Reshaping a minibinder against a Macrococcus YpoC family protein

The starting design is a 65-residue helical minibinder that lies with its second and third helices against a YpoC family protein from Macrococcus.

Target, possibly one domain of the protein: MNTRVKELEQILDVYSSERMLNSNEAKQLLDEYYHYILHLMNELNGVSHEKQVSSFTIKPLNYDERIQYINERKYHFMGYQQMKTMINELNKLIAVQHIKKKRQQ

Starting binder: MTIEEQFAALRRELEEIRRRYAGDPDALQRAVFRLQKRLAALLDAAGPDYDDDLDIFEAARRAVQ

Modelled complex:
């Protein structure tokens, strides 16, 4: 997990505990946090440029339903919690992918 | 049914989901996700005070790791 993501989570955890995720400041941070999910999806799928459609071939289990829920509840406690879970899963998938590529060498 | 009884029912359902879908990660994830959405609705109805029942979300998260 990179340093900026840890910083976002520290701040957002406070907003979440106070049920203030719908504040303007929190919304900006949640948008950045959501964008990081898309960054990790691009890394996992080896995309060098943004695709126009969600055509990712490698994705977390039930990604399509989960990302839809996140988009609908992005500025809410449970949307934030699902984003945290998704990022944790994406980090694991990327780590496994790196191990497999190293073994193929 | 009281709020506490509804949380207790969700805990029991999580345990059943883990047993029923052991060995089927996709089905397990889908069932846990549906339970998490129901938990979200119950937490919204219970109000701004969080209690020990937030641990149900963590248990659901761990079930699918």
């Amino acid at each position: 997990m990179n340093t900026r993501v840890k910083e976002l989570e520290q701040i957002l955890d406070v907003y979440s505990s106070e049920r203030m995720l719908n504040s303007n400041e929190a919304k900006q941070l949640l948008d950045e946090y959501y964008h990081y999910i898309l960054h990790l999806m691009n890394e996992l799928n080896g995309v060098s440029h943004e695709k126009q459609v969600s055509s990712f071939t490698i994705k977390p289990l039930n990604y399509d339903e989960r990302i839809q829920y996140i988009n609908e509840r992005k500025y809410h406690f449970m949307g934030y919690q699902q984003m945290k879970t998704m990022i944790n899963e994406l980090n694991k998938l990327i780590a496994v992918q790196h191990i497999k590529k190293k073994r193929q060498q | 049914m009281t709020i506490e009884e509804q949380f207790a029912a969700l805990r029991r359902e999580l345990e059943e989901i883990r047993r029923r879908y052991a060995g089927d990660p996709d089905a397990l994830q889908r069932a846990v996700f549906r339970l998490q959405k129901r938990l979200a609705a119950l937490l919204d109805a219970a109000g701004p005070d969080y209690d020990d029942d937030l641990d149900i979300f963590e248990a659901a998260r761990r079930a699918v790791q």

On the binder's second helix, Gln29 and Arg30 meet target Leu61, Asn62, Glu65 and Arg66, Phe33 rests against target Tyr69 and its neighbours, and Asp44 pairs with target Arg73. On the third, Leu54, Phe57 and Arg61 cover target Phe77, Met78, Gln81 and Thr85. Each round makes one or two swaps in the working design, the best so far. All structures and outcomes here come from computation, not experiment.

R61Q yields a binder predicted to grip the target far more firmly than the start does. Binder Arg61 only packs against target Thr85, while glutamine keeps that contact and adds a hydrogen bond to target Glu89. Binder Phe57 also gains contact with target Gln82 and Thr85. A shorter, neutral polar side chain seems to fit better here, and the swap enters the working design.

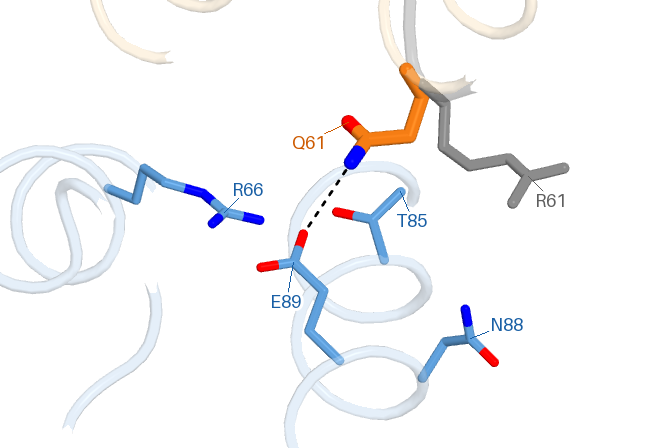
R61Q near target Thr85 and Glu89, with the old side chain gray, the new one orange and target residues blue. Here and below, any dashes link polar atoms that lie close in one sampled model; a bond that most other predictions lack is treated as absent in the text.

With P48D+Q61L on the binder, predicted binding is sharply down against the working design. No reliable pose emerges, so new contacts cannot be read. Binder Pro48 only grazes target Arg19, and leucine cannot make the hydrogen bond that Gln61 offers target Glu89.

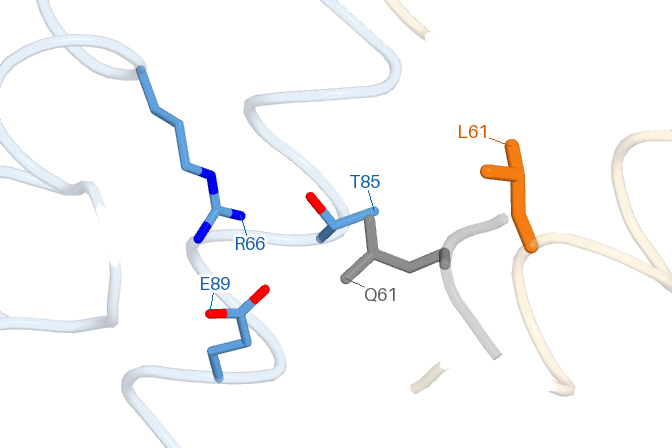
Q61L laid onto the earlier pose, near target Thr85 and Glu89.

I read A40E+Q65H as a large loss for predicted binding. Binder Ala40 touches only target Met78, whereas glutamate adds a hydrogen bond to target Tyr69 and a salt bridge to Arg73. Yet binder Phe33 and Phe57 both lose target Gln82, and His65 makes no lasting contact. The larger residue at 40 may crowd its neighbours.

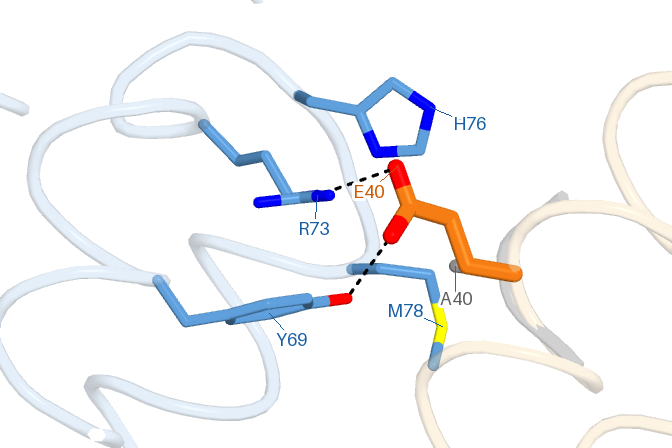
A40E among target Tyr69, Arg73, His76 and Met78.

Once Q29R+F33Y is tried, the binder is expected to bind much more loosely. It takes a different pose. Binder Gln29 lies against target Leu61 and Arg66, but arginine merely brushes Asn62. Tyr33 sits on target Leu61 and Arg66, giving up the phenylalanine's contacts with Glu65, Tyr69 and Gln82.

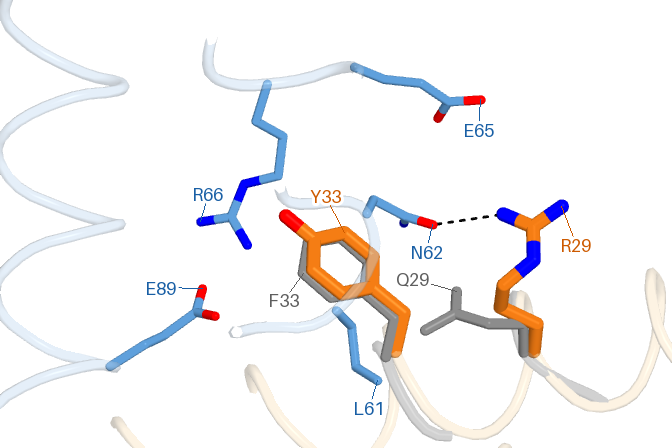
Q29R+F33Y near target Leu61, Asn62 and Arg66, with the old binder laid onto the new pose.

Q29R+Q36M yields a binder predicted to grip much less firmly, with no dependable pose. Methionine cannot replace the hydrogen bond from binder Gln36 to target Gln82, and arginine at 29 would bring a positive charge close to target Arg66. Either could matter.

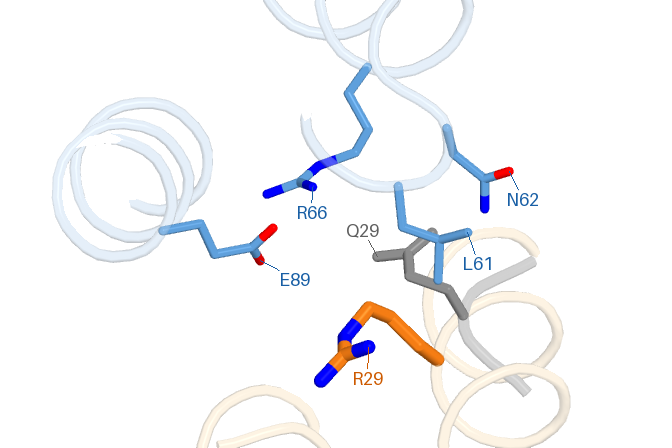
Q29R near target Leu61, Asn62 and Arg66.

With Q29R+L54D, predicted binding is far down, and the pose is again uncertain. Binder Leu54 rests on target Phe77 and Met78, greasy surroundings that should suit aspartate poorly. Every variant with Q29R fares badly, though that swap is never tested alone.

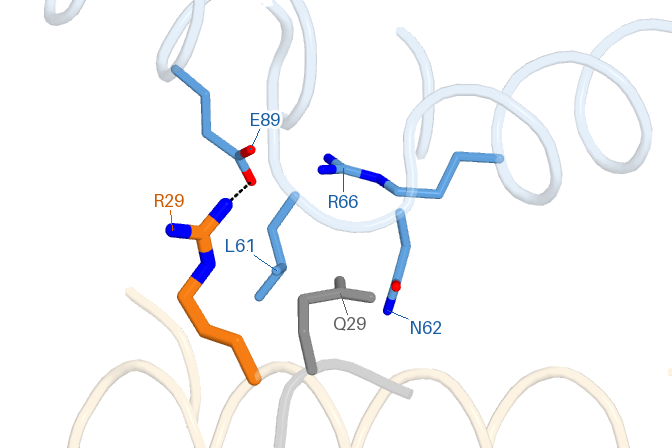
Q29R beside target Leu61, Asn62, Arg66 and Glu89.

L43F+D44E is, by prediction, a large loss for binding. Phenylalanine keeps binder Leu43's contact with target Phe77 and adds Met78. But where binder Asp44 forms a salt bridge with target Arg73 and a hydrogen bond with His76, glutamate scarcely reaches His76. The charge is unchanged, so side-chain length may matter here.

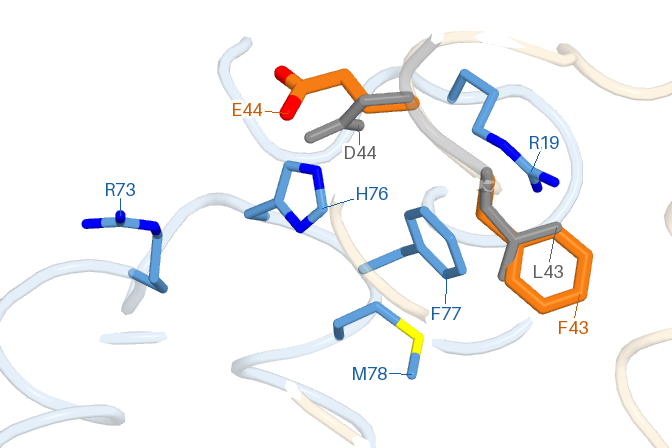
L43F+D44E near target Arg73, His76, Phe77 and Met78.

Once R30T+F33M is in place, the binder is predicted to bind much more loosely, and it finds no convincing pose. The swaps remove both binder Arg30, which lies against target Asn62, and the ring of Phe33. A flexible methionine may be a poor substitute for that flat surface.

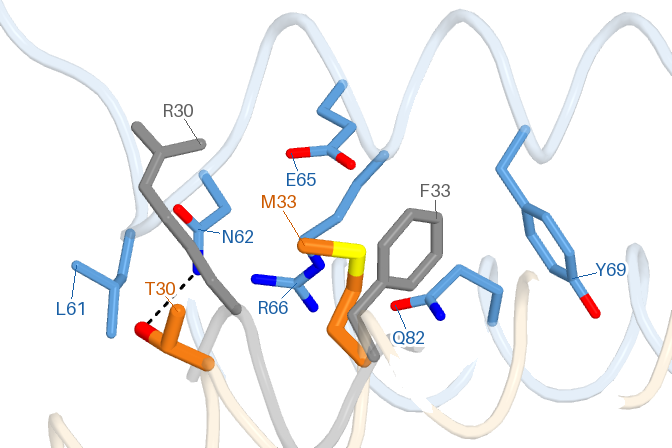
R30T+F33M near target Asn62, Glu65, Arg66 and Tyr69.

P48D yields a binder predicted to grip less firmly. Unlike the proline, binder Asp48 packs against target Arg19 and makes a backbone hydrogen bond to it. However, binder Asp51 loses its salt bridge to that arginine, and Asp44 and Phe57 lose packing. The drop is smaller than with P48D+Q61L, suggesting that leucine did harm of its own.

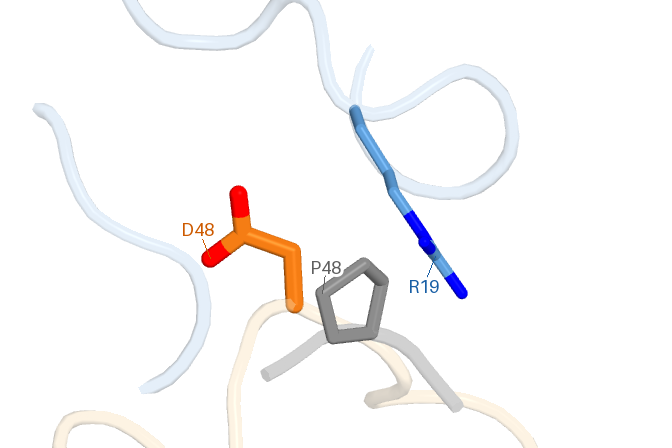
P48D beside target Arg19, with the old binder laid onto the new pose.

With D53N+A59S on the binder, predicted binding is up, and both swaps join the working design. Neither position touches the target consistently, before or after. Elsewhere, binder Leu43 gains a backbone hydrogen bond to target Arg19, and Pro48 settles against the same residue. The benefit looks indirect, and the contacts do not show which swap supplies it.

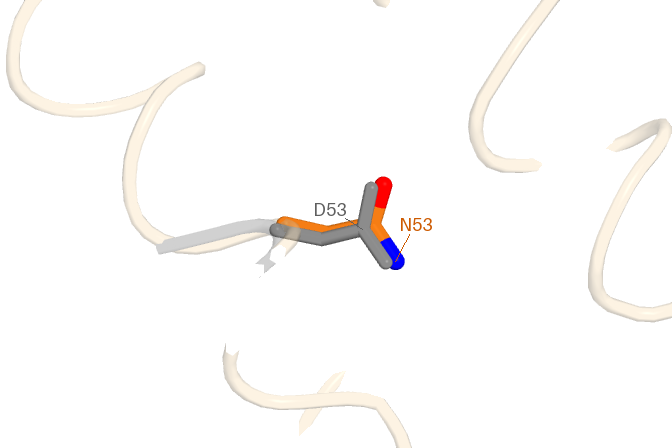
D53N, with no target residue close enough to draw.

As I read the prediction, F33Y+A40N is a large loss for binding. The pose changes: binder Tyr33 again moves onto target Leu61 and Arg66, and residue 40 leaves target Met78 for Lys92. Both tyrosine variants sit differently from the working design, hinting that the usual site has no room for the hydroxyl.

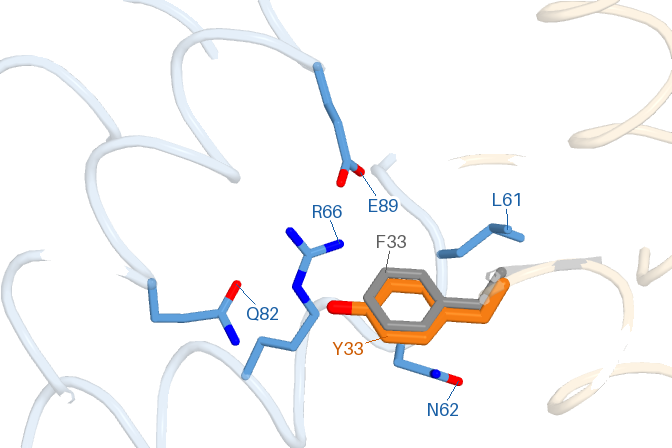
F33Y near target Leu61 and Arg66, with the old binder laid onto the new pose.

Once D51N is made, the binder is expected to bind about as before. Binder Asp51's salt bridge to target Arg19 gives way to hydrogen bonds with Arg19 and the backbone of target Ser17. The exchange appears even, so the charge seems dispensable. The working design keeps aspartate.

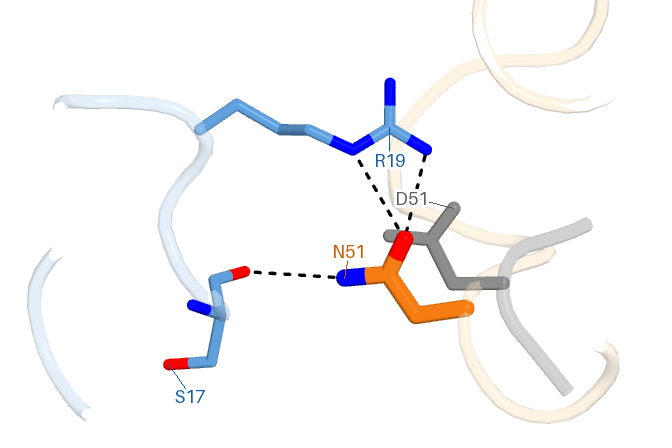
D51N beside target Ser17 and Arg19.

F57A yields a binder predicted to grip far less firmly. Binder Phe57 spans target Met78, Gln81, Gln82 and Thr85, while alanine reaches only Met78. This lone swap is the clearest evidence that the ring's broad packing supports the interface.

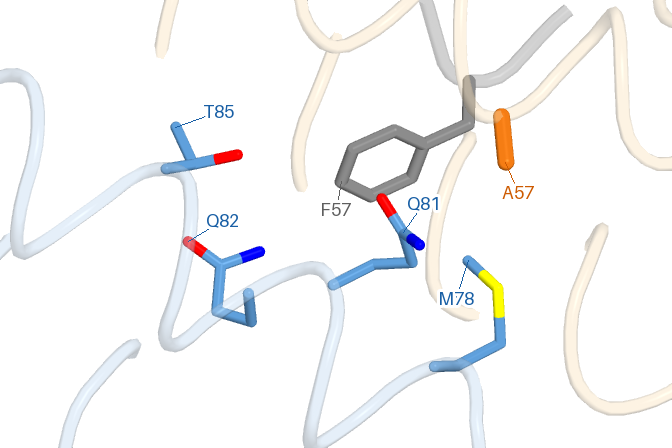
F57A facing target Met78, Gln81, Gln82 and Thr85.

With A40W+F57R, predicted binding is steeply down. Binder Trp40 spreads beyond target Met78 to Tyr69, Phe77, Gln81 and Gln82, but binder Phe33 and Gln36 lose their hold on Gln82. Arg57 trades the ring's packing for a hydrogen bond to target Gln81 and sits near the like charge of Lys84. The added bulk evidently does not make up for these changes.

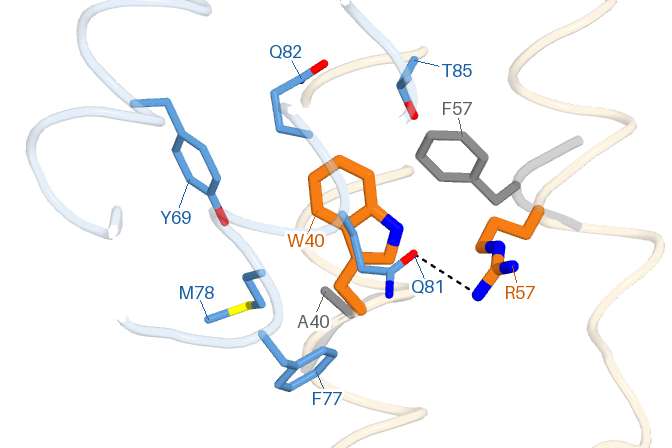
A40W+F57R near target Tyr69, Met78 and Gln82, with the old binder laid onto the new pose.

D44K+Q61R comes out as a large loss for predicted binding. Binder Lys44 abandons target Arg73 and His76 for Phe77 and Met78. The restored Arg61 still touches target Thr85 and hydrogen bonds to Gln81, but lies near Lys84. Both swaps bring positive charge toward positive target residues, a likely cost.

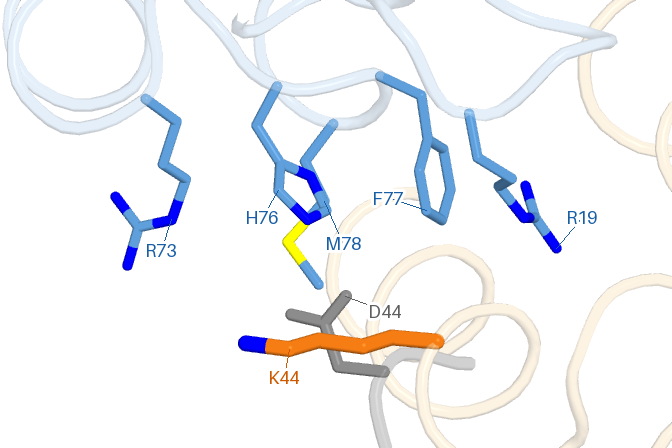
D44K near target Arg73, His76, Phe77 and Met78.

Once R30Q+Q61S goes in, the binder is predicted to bind much more loosely, and its pose shifts. Both shorter side chains only skim the target residues their predecessors pack against, Asn62 for position 30 and Thr85 for 61. Binder Asp44 also loses its hydrogen bond to target His76. Reach may matter at both ends of the site.

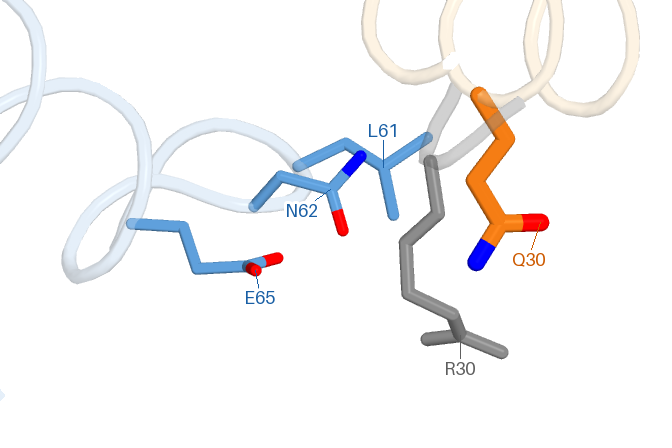
R30Q near target Leu61, Asn62 and Glu65.

F33L+Q61E yields a binder predicted to grip less firmly, though the drop is not among the largest. Binder Leu33 keeps target Glu65 and Arg66 but misses Tyr69 and Gln82, so it seems to fill the ring's place only partly. Glu61 keeps target Thr85 and adds a hydrogen bond to it, while binder Phe57 loses contact with that threonine.

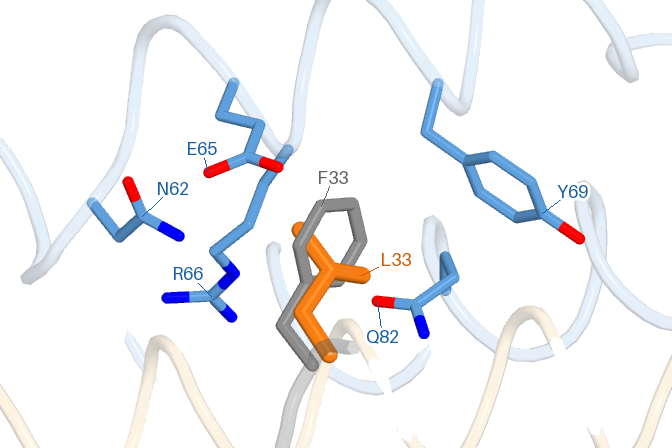
F33L among target Glu65, Arg66, Tyr69 and Gln82.

With L54M+A60S on the binder, predicted binding is up, and both swaps are kept. Binder Leu54 by now touches only target Met78, whereas the longer, flexible methionine covers Phe77, Met78 and Gln81. Position 60 makes no lasting contact as alanine or serine. Wider hydrophobic packing is the likelier explanation, though the swaps are not separated.

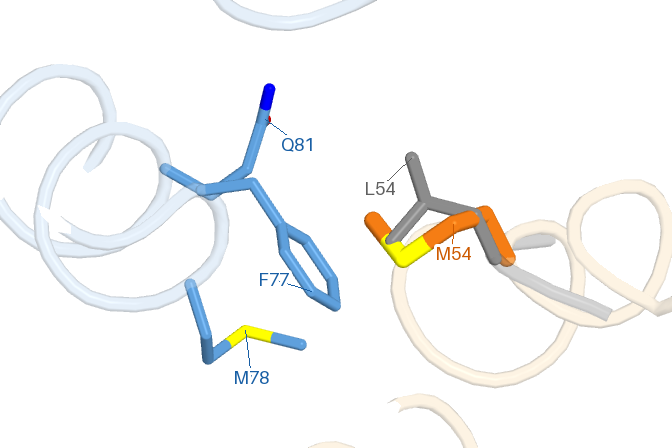
L54M against target Phe77, Met78 and Gln81.

The best design overall carries D53N+L54M+A59S+A60S+R61Q. Its modelled interface is confident, and it is predicted to bind far better than the start.

Final binder: MTIEEQFAALRRELEEIRRRYAGDPDALQRAVFRLQKRLAALLDAAGPDYDDNMDIFESSQRAVQ

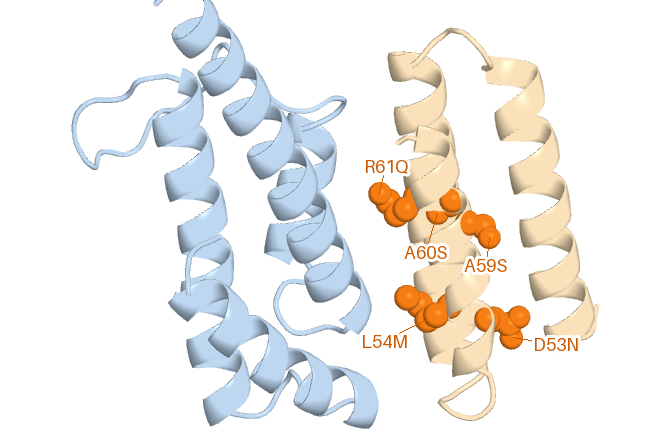
The whole final complex, with the target pale blue, the binder pale orange and side chains that differ from the start as orange spheres.

For this target, the predictions favor a hydrophobic core of binder residues: phenylalanine at 57 over target Met78 and Gln81, phenylalanine at 33 against Tyr69 and Gln82, methionine at 54 over Phe77 and Met78, and a small alanine at 40. Around it, they favor a short acidic Asp44 facing target Arg73 and His76, and a neutral Gln61 on target Thr85. Binder Gln29, Arg30 and Gln36 are worth keeping, while position 51 accepts aspartate or asparagine beside target Arg19.

They disfavor losing either phenylalanine ring, enlarging binder position 40, putting aspartate at 48 or 54, and placing positive charge near target Arg66, Arg73 or Lys84. Most of these lessons come from paired swaps, so the firmest concern binder positions 48, 51, 57 and 61, which are also changed alone.